Client: The target is ribonuclease P protein subunit p20, with this sequence: MEGPSGAPPRKPKPHSDHILRKRQSQKPQFGKTVIYVNTKTPVKALLDRCSKLISEGEKEITIYCLGAAIQRGTLLALKVCEENVGFQIHTNTFTTELIDDLEPATDDADYAIQRRFNSALKIKVSKPDLL

The starting design is a 72-residue minibinder: MSDKEITITLRVKDPDGNELLVSTSEYPADLPPPSPETIAALIMIAYRVGRMYKDRPPEAKLPAEIEVEIEN

A model of the two together, with the target as the first chain:
């Protein structure tokens, strides 16, 4: 028999009612001369990759960097131009939308979507055509 | 038929008119502007491009010119 005057009711607590799941973002370009900079790959390794491509005759490398990777991508682009005479820099800035799914972790939570924005930088380093 | 975005173009030129840097920024009207980190990166690129220009033969004495162009 349940004793109605027993322990005080448990104070309602906010649970973590959701599990956050980041959606995979879509990459705008693919190709051997397209490099997506992350925060982990050493800049030297990316530079060696760029240098190899240029030595093989490629005249354009495209570098995408988002958020925390922007400084690393900037450094990479500048180093490519320092090591390879005649390369020019073109940049585009834009903003991307990131989507997180908030999946219910309890029976009384509802699915939700969280939208965030991330700043992005596209850097083309290229050698102009014959002239 | 252009998209509803604002394009801002920044060009850095040497005194002879050669483009050293071309930077475009594309902002759909409903998206926030670039982060301060992105803006700092553009400034660093412009600075370093100017430094590489000044390390050319010493006849390159004038600072690079900055042009700003806005298109819809």
């Amino acid at each position: 028999m349940e004793g109605p005057s027993g322990a005080p009711p448990r104070k309602p607590k906010p649970h973590s009612d959701h599990i956050l799941r980041k959606r995979q973002s879509q990459k705008p370009q693919f190709g051997k001369t397209v490099i997506y900079v992350n925060t982990k790959t050493p800049v030297k390794a990316l530079l060696d990759r760029c240098s190899k491509l240029i030595s093989e005759g490629e005249k354009e490398i495209t570098i995408y960097c988002l958020g925390a990777a922007i400084q690393r991508g900037t450094l990479l682009a500048l180093k490519v131009c320092e090591e390879n005479v005649g390369f020019q820099i073109h940049t585009n800035t834009f903003t991307t939308e990131l989507i997180d799914d908030l999946e219910p972790a309890t029976d009384d939570a509802d699915y939700a979507i969280q939208r965030r924005f991330n700043s992005a930088l596209k850097i083309k380093v290229s050698k102009p055509d014959l002239l | 038929m252009s998209d509803k975005e604002i394009t801002i173009t920044l060009r850095v030129k040497d005194p002879d008119g050669n483009e050293l840097l071309v930077s475009t920024s594309e902002y759909p009207a409903d998206l926030p502007p670039p982060s301060p980190e992105t803006i700092a990166a553009l400034i660093m690129i412009a600075y370093r491009v100017g430094r590489m220009y000044k390390d050319r033969p010493p006849e390159a004495k004038l600072p690079a010119e900055i042009e700003v162009e806005i298109e819809n």

How does it sit on the target?

Consultant: All structures and outcomes here come from computation, not laboratory measurement. The binder's second strand pairs with a target strand, with V22, T24 and E26 making backbone hydrogen bonds along target I89, T91 and T93. In the following loop, binder L31 and P32 rest against target T95 and F117. The binder's helix lies alongside, placing L42 on target T91 and T93, I45 on target T74 and I89, and R48 in a salt bridge with target E82.

Client: Should P28R+L42Q be avoided? Binder P28 is in a loop with no lasting target contact, while L42 lies against target T91 and T93.

Consultant: No, it boosts predicted binding, and this mutant becomes the working design. Q42 still touches target T93 and now hydrogen-bonds to T91, while R28 stays clear. Binder E26 also gains contacts with target N92 and F94, and binder T38 packs against target S119. An amide plausibly suits the threonine hydroxyls better than leucine does, though neither change is tested alone.

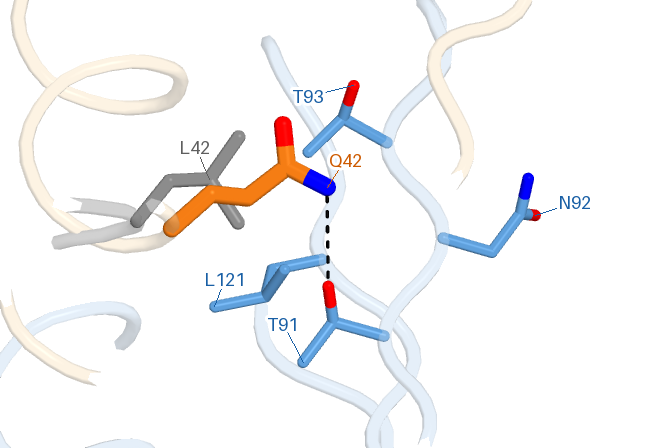
L42Q beside target T91, N92, T93 and L121, with the old side chain gray, the new one orange and target residues blue. Here and below, any dashes link polar atoms that lie close in one sampled model; the text follows the consensus of the predictions, so the two can differ.

Client: Binder T24 pairs its backbone with target T91 and T93, and also hydrogen-bonds to N92 and the T91 backbone. Would a T24I mutant lose grip?

Consultant: No, its predicted grip stays about the same, so the change is not kept. Isoleucine preserves the strand pairing and leans on target N92, perhaps making up for the missing hydroxyl. At target T93, binder I39 gains contact and binder S25 loses its hydrogen bond.

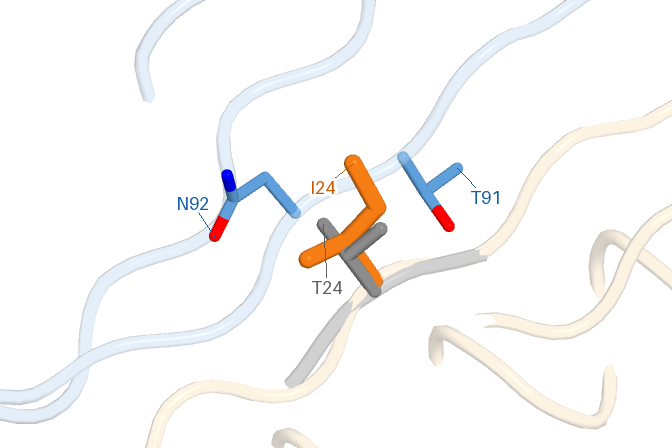
T24I beside target T91 and N92.

Client: Assess whether V22F+E26Q+A41V+Q42H damages binding. On the binder's strand, V22 meets target H90 and T91, and E26 meets target N92, T93 and F94. On its helix, A41 grazes target I70, T74 and L121, and Q42 bonds to target T91.

Consultant: It does; predicted binding suffers badly, and the working design stands. The mutant has no reliable placement on the target. Bulkier side chains may crowd the interface, but no single change can be blamed.

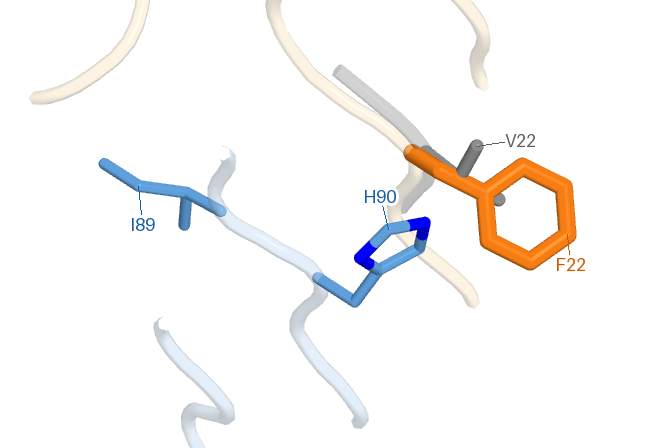
V22F beside target I89 and H90.

Client: Would you expect Q42E to help the binder engage? The glutamine hydrogen-bonds to target T91 and rests on T93.

Consultant: No, it is predicted to hinder engagement, so Q42 stays. Glutamate loses the bond to target T91 and only brushes T93, which also loses its bond to binder S25. Since the shapes are so similar, the likely trouble is burying a charge and giving up the amide's hydrogen-bond donor.

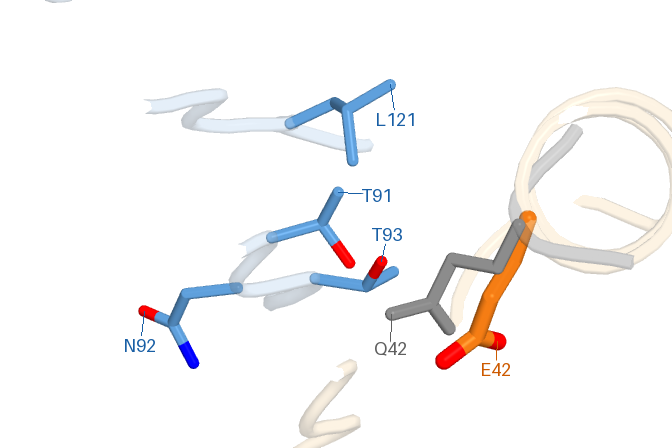
Q42E beside target T91, N92, T93 and L121.

Client: Binder L20, on the pairing strand, only skims target I89. Is L20D likely to make the binder stickier?

Consultant: No, it is predicted to be far less sticky, and is dropped. No dependable bound arrangement emerges. So faint a contact doesn't explain the loss; aspartate favors strands poorly and may unsettle the binder's own structure.

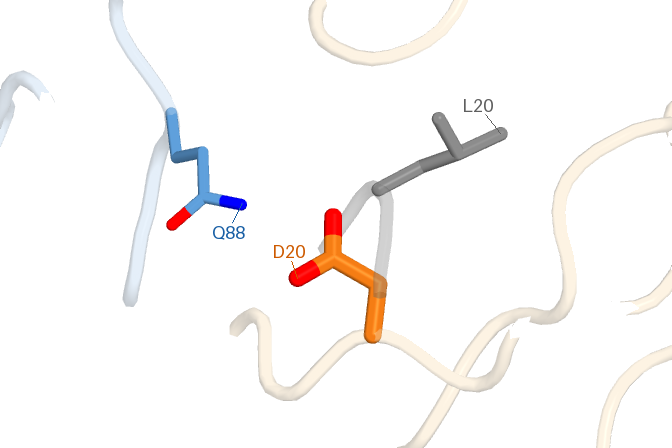
L20D, laid onto the earlier design's pose, near target Q88.

Client: Does V22T+P36K represent an improvement? Binder V22 lies against target H90 and pairs with T91, while P36, in the helix, has no regular target partner.

Consultant: No; predicted binding is neither better nor worse, and neither change is kept. T22 holds those contacts and adds backbone pairing with target I89, while K36 makes no steady contact. Threonine is branched like valine, which probably preserves the strand.

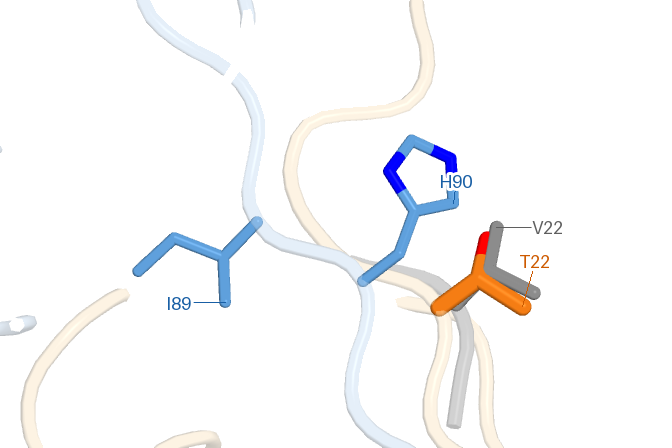
V22T beside target I89 and H90.

Client: Binder E19, in a loop, makes a backbone hydrogen bond with target Q88. Should E19D be avoided?

Consultant: No, it boosts computed binding and joins the working design. The shorter D19 keeps the charge but only grazes target Q88, so the contacts don't explain the gain.

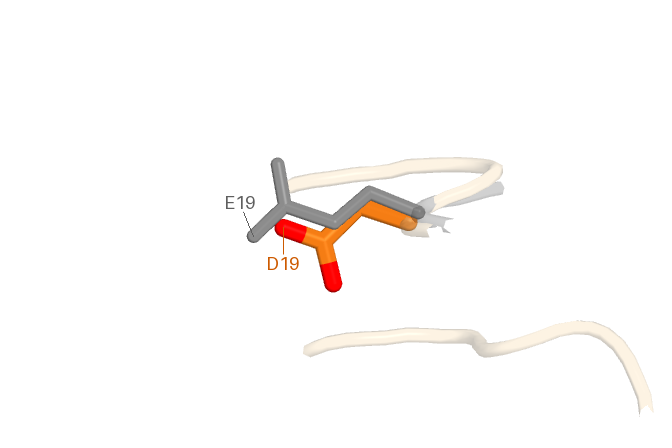
E19D, with no target residue close enough to draw.

Client: Binder S25, on the strand, hydrogen-bonds to target T93. If S25A were made, would it lose grip?

Consultant: No, its modelled grip is about the same, and the working design is unchanged. Alanine hardly reaches target T93, while binder Q42 gains contact with target L121. The serine's hydrogen bond seems to contribute little.

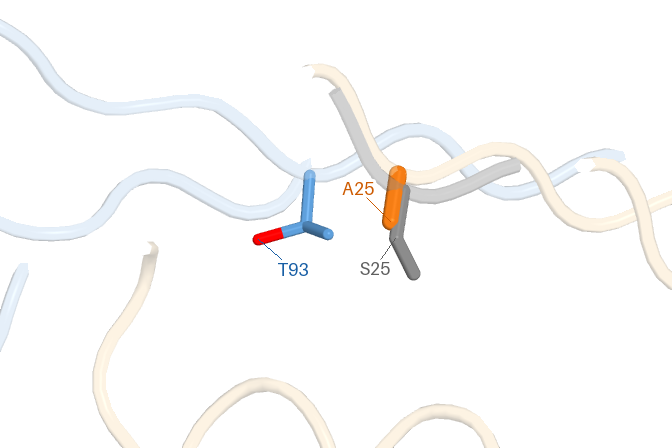
S25A beside target T93.

Client: Assess whether L31Q+Q42E damages binding. Binder L31 covers target T95 and F117, and Q42 now hydrogen-bonds to both target T91 and T93.

Consultant: It does; predicted binding suffers greatly, and the pair is discarded. There is no trustworthy pose to inspect. Q42E is already unfavorable alone, and putting a polar group against the ring of target F117 may add to the cost.

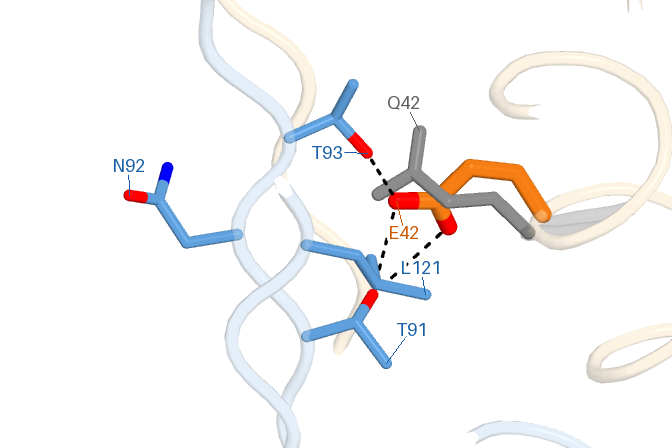
Q42E beside target T91, N92, T93 and L121.

Client: Would you expect D19A+L20A+P33V+V49D to help? These binder residues touch only lightly: D19 at target Q88, L20 at target Q88 and I89, P33 at target T95, and V49 at target I89.

Consultant: No, it is expected to hinder engagement severely, so none is kept. The mutant finds no convincing position. A charge near nonpolar target I89, a looser loop without proline, or the loss of binder L20's bulk could each contribute.

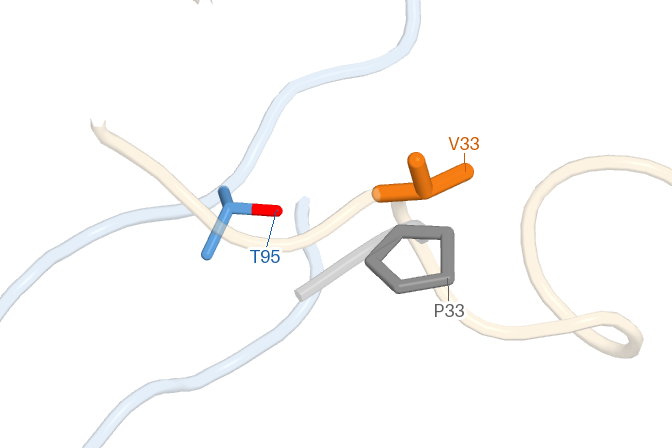
P33V beside target T95.

Client: Is S23V+P34R likely to make the binder stickier? Binder S23 hydrogen-bonds from the strand to target T91, and P34 sits in the loop against target T93 and F94.

Consultant: No, the prediction is much less sticky, and the working design stands. How this mutant would sit is uncertain. Valine removes a hydroxyl, and arginine replaces a compact, rigid ring with a long charged chain; either could be responsible.

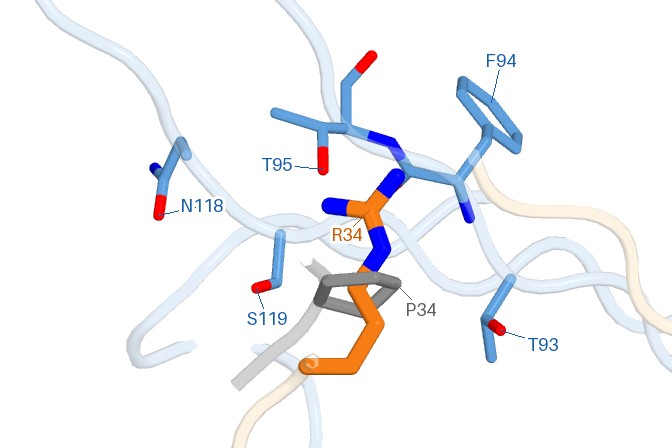
P34R, laid onto the earlier design's pose, near target T93, F94, T95, N118 and S119.

Client: Does E5D+T24I+T38A+M44E represent an improvement? Binder E5, in a loop, and M44, in the helix, lack steady target contacts. T24 bonds to target T91, N92 and T93, and helix residue T38 rests on target I70, T93 and S119.

Consultant: Yes, a predicted improvement, and all four enter the working design. I24 keeps the pairing and leans on target N92, A38 only skims its former neighbors, E44 brushes target T74, and D5 stays clear. Binder L20 gains backbone pairing with target I89 and binder I45 reaches target I123, although R48 loses its salt bridge to target E82. The binder may be settling a little differently. T24I alone was neutral in an earlier design, so the credit belongs to the combination.

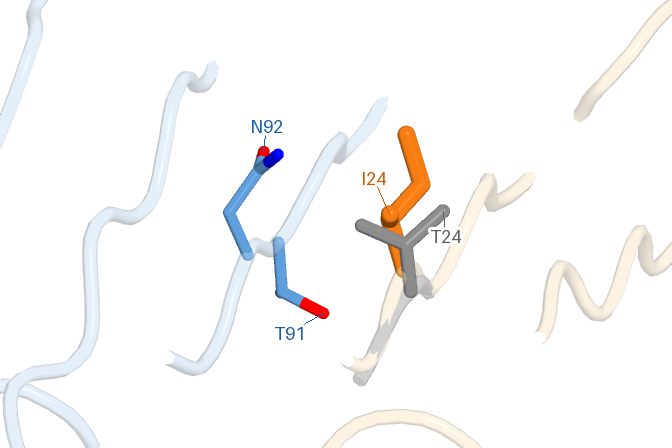
T24I beside target T91 and N92.

Client: Binder D55, in the helix, has no persistent target contact. Should D55E be avoided?

Consultant: Not necessarily; it is predicted to be neutral, and is not carried forward. E55 likewise finds no partner, and keeping the same charge outside the interface probably alters little.

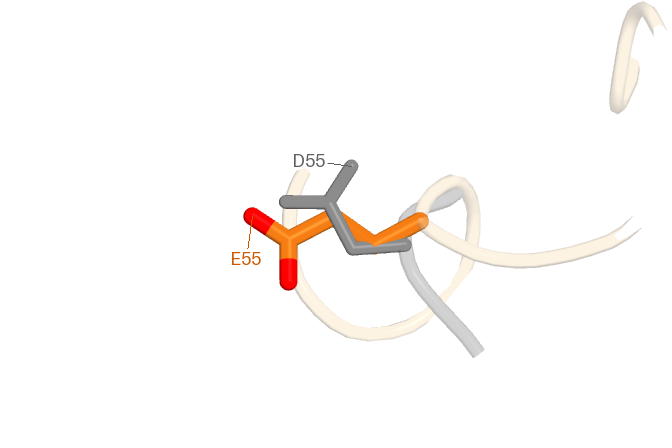
D55E, with no target residue close enough to draw.

Client: Binder P32 makes a backbone hydrogen bond to target T95 and lies against F117. Would a P32K mutant lose grip?

Consultant: Yes, its predicted grip loosens, so proline stays. Lysine retains both contacts, and binder E26 gains packing against target N92, but binder L20 loses its pairing with target I89. Proline's stiffness may help hold the loop and strand in place.

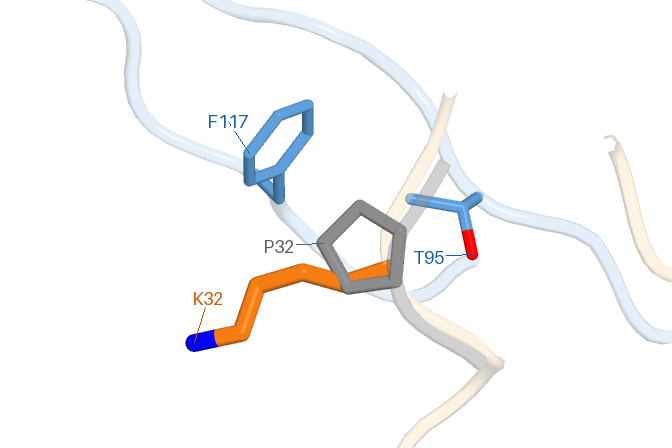
P32K beside target T95 and F117.

Client: Assess whether E26S+S35R+V49Y+M52L damages binding. Binder E26 contacts target N92, T93 and F94, and loop residue S35 hydrogen-bonds to target S119. In the helix, V49 meets target I89, and M52 meets target L78, C81 and E82.

Consultant: It does; computed binding suffers, and the mutant is set aside. S26 loses target F94, R35 keeps only the backbone bond to target S119, and L52 loses target L78. Binder L20 also unpairs from target I89. Y49 adds contact with target C81 and a hydrogen bond to the backbone of target F87, and binder P32 and I39 gain some packing. The losses apparently outweigh these gains, though the changes cannot be judged separately.

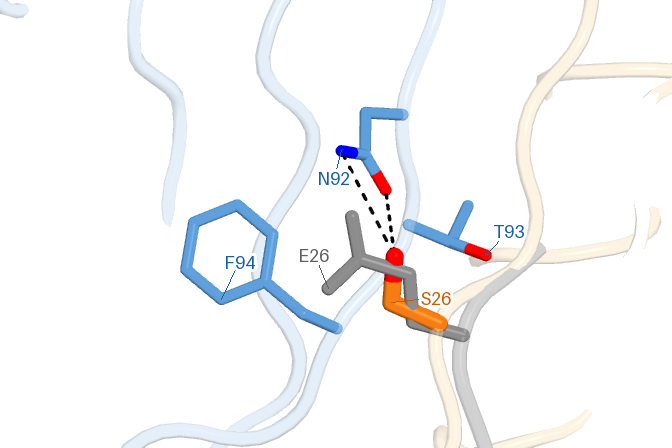
E26S beside target N92, T93 and F94.

Client: Would you expect S25A+G50I to help? Binder S25 now only grazes target T93, and G50, in the helix, has no steady target contact.

Consultant: Yes, it is predicted to help, and both join the working design. The contacts don't show why: A25 still grazes target T93, and I50 stays off the interface. S25A alone was neutral earlier, which hints that replacing glycine steadies the helix, but G50I is never tested alone.

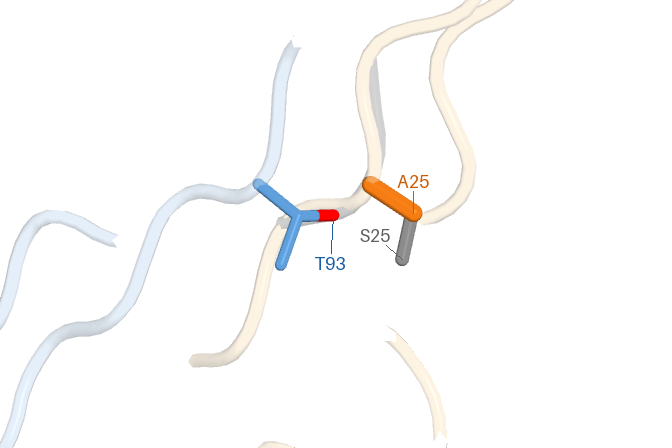
S25A beside target T93.

Client: Which design is best overall?

Consultant: The one carrying E5D+E19D+T24I+S25A+P28R+T38A+L42Q+M44E+G50I. It is predicted to bind far better than the start, with a confidently modelled interface.

Its sequence is: MSDKDITITLRVKDPDGNDLLVSIAEYRADLPPPSPEAIAAQIEIAYRVIRMYKDRPPEAKLPAEIEVEIEN

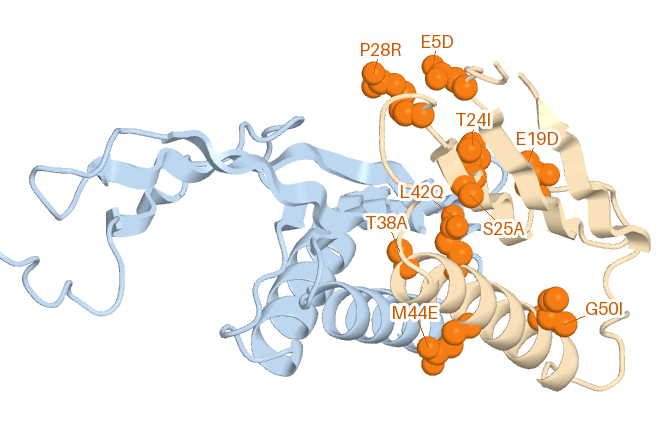
The whole final complex, with the target pale blue, the binder pale orange and side chains that differ from the start as orange spheres.

Client: What does this target want from a binder?

Consultant: The predictions favor a strand whose backbone, at binder positions 20, 22, 24 and 26, pairs with target I89, T91 and T93. Valine or threonine suits 22, and threonine or isoleucine suits 24. Neutral polar groups face the target's threonines, namely binder S23 and Q42, while binder E26 reaches target N92 and F94.

They also favor nonpolar packing on either side. Binder L31, P32 and P34 cover target T93 through T95 and F117, with S35 bonding to target S119 nearby. Binder L21, I45 and V49 gather around target I89, and M52 rests on the target helix at L78, C81 and E82.

They disfavor a negative charge at binder position 20 or 42, and lysine in place of P32. Extra bulk at 22 and 41, glutamine at 31, arginine at 34 and aspartate at 49 also look risky, though that evidence comes only from combined changes.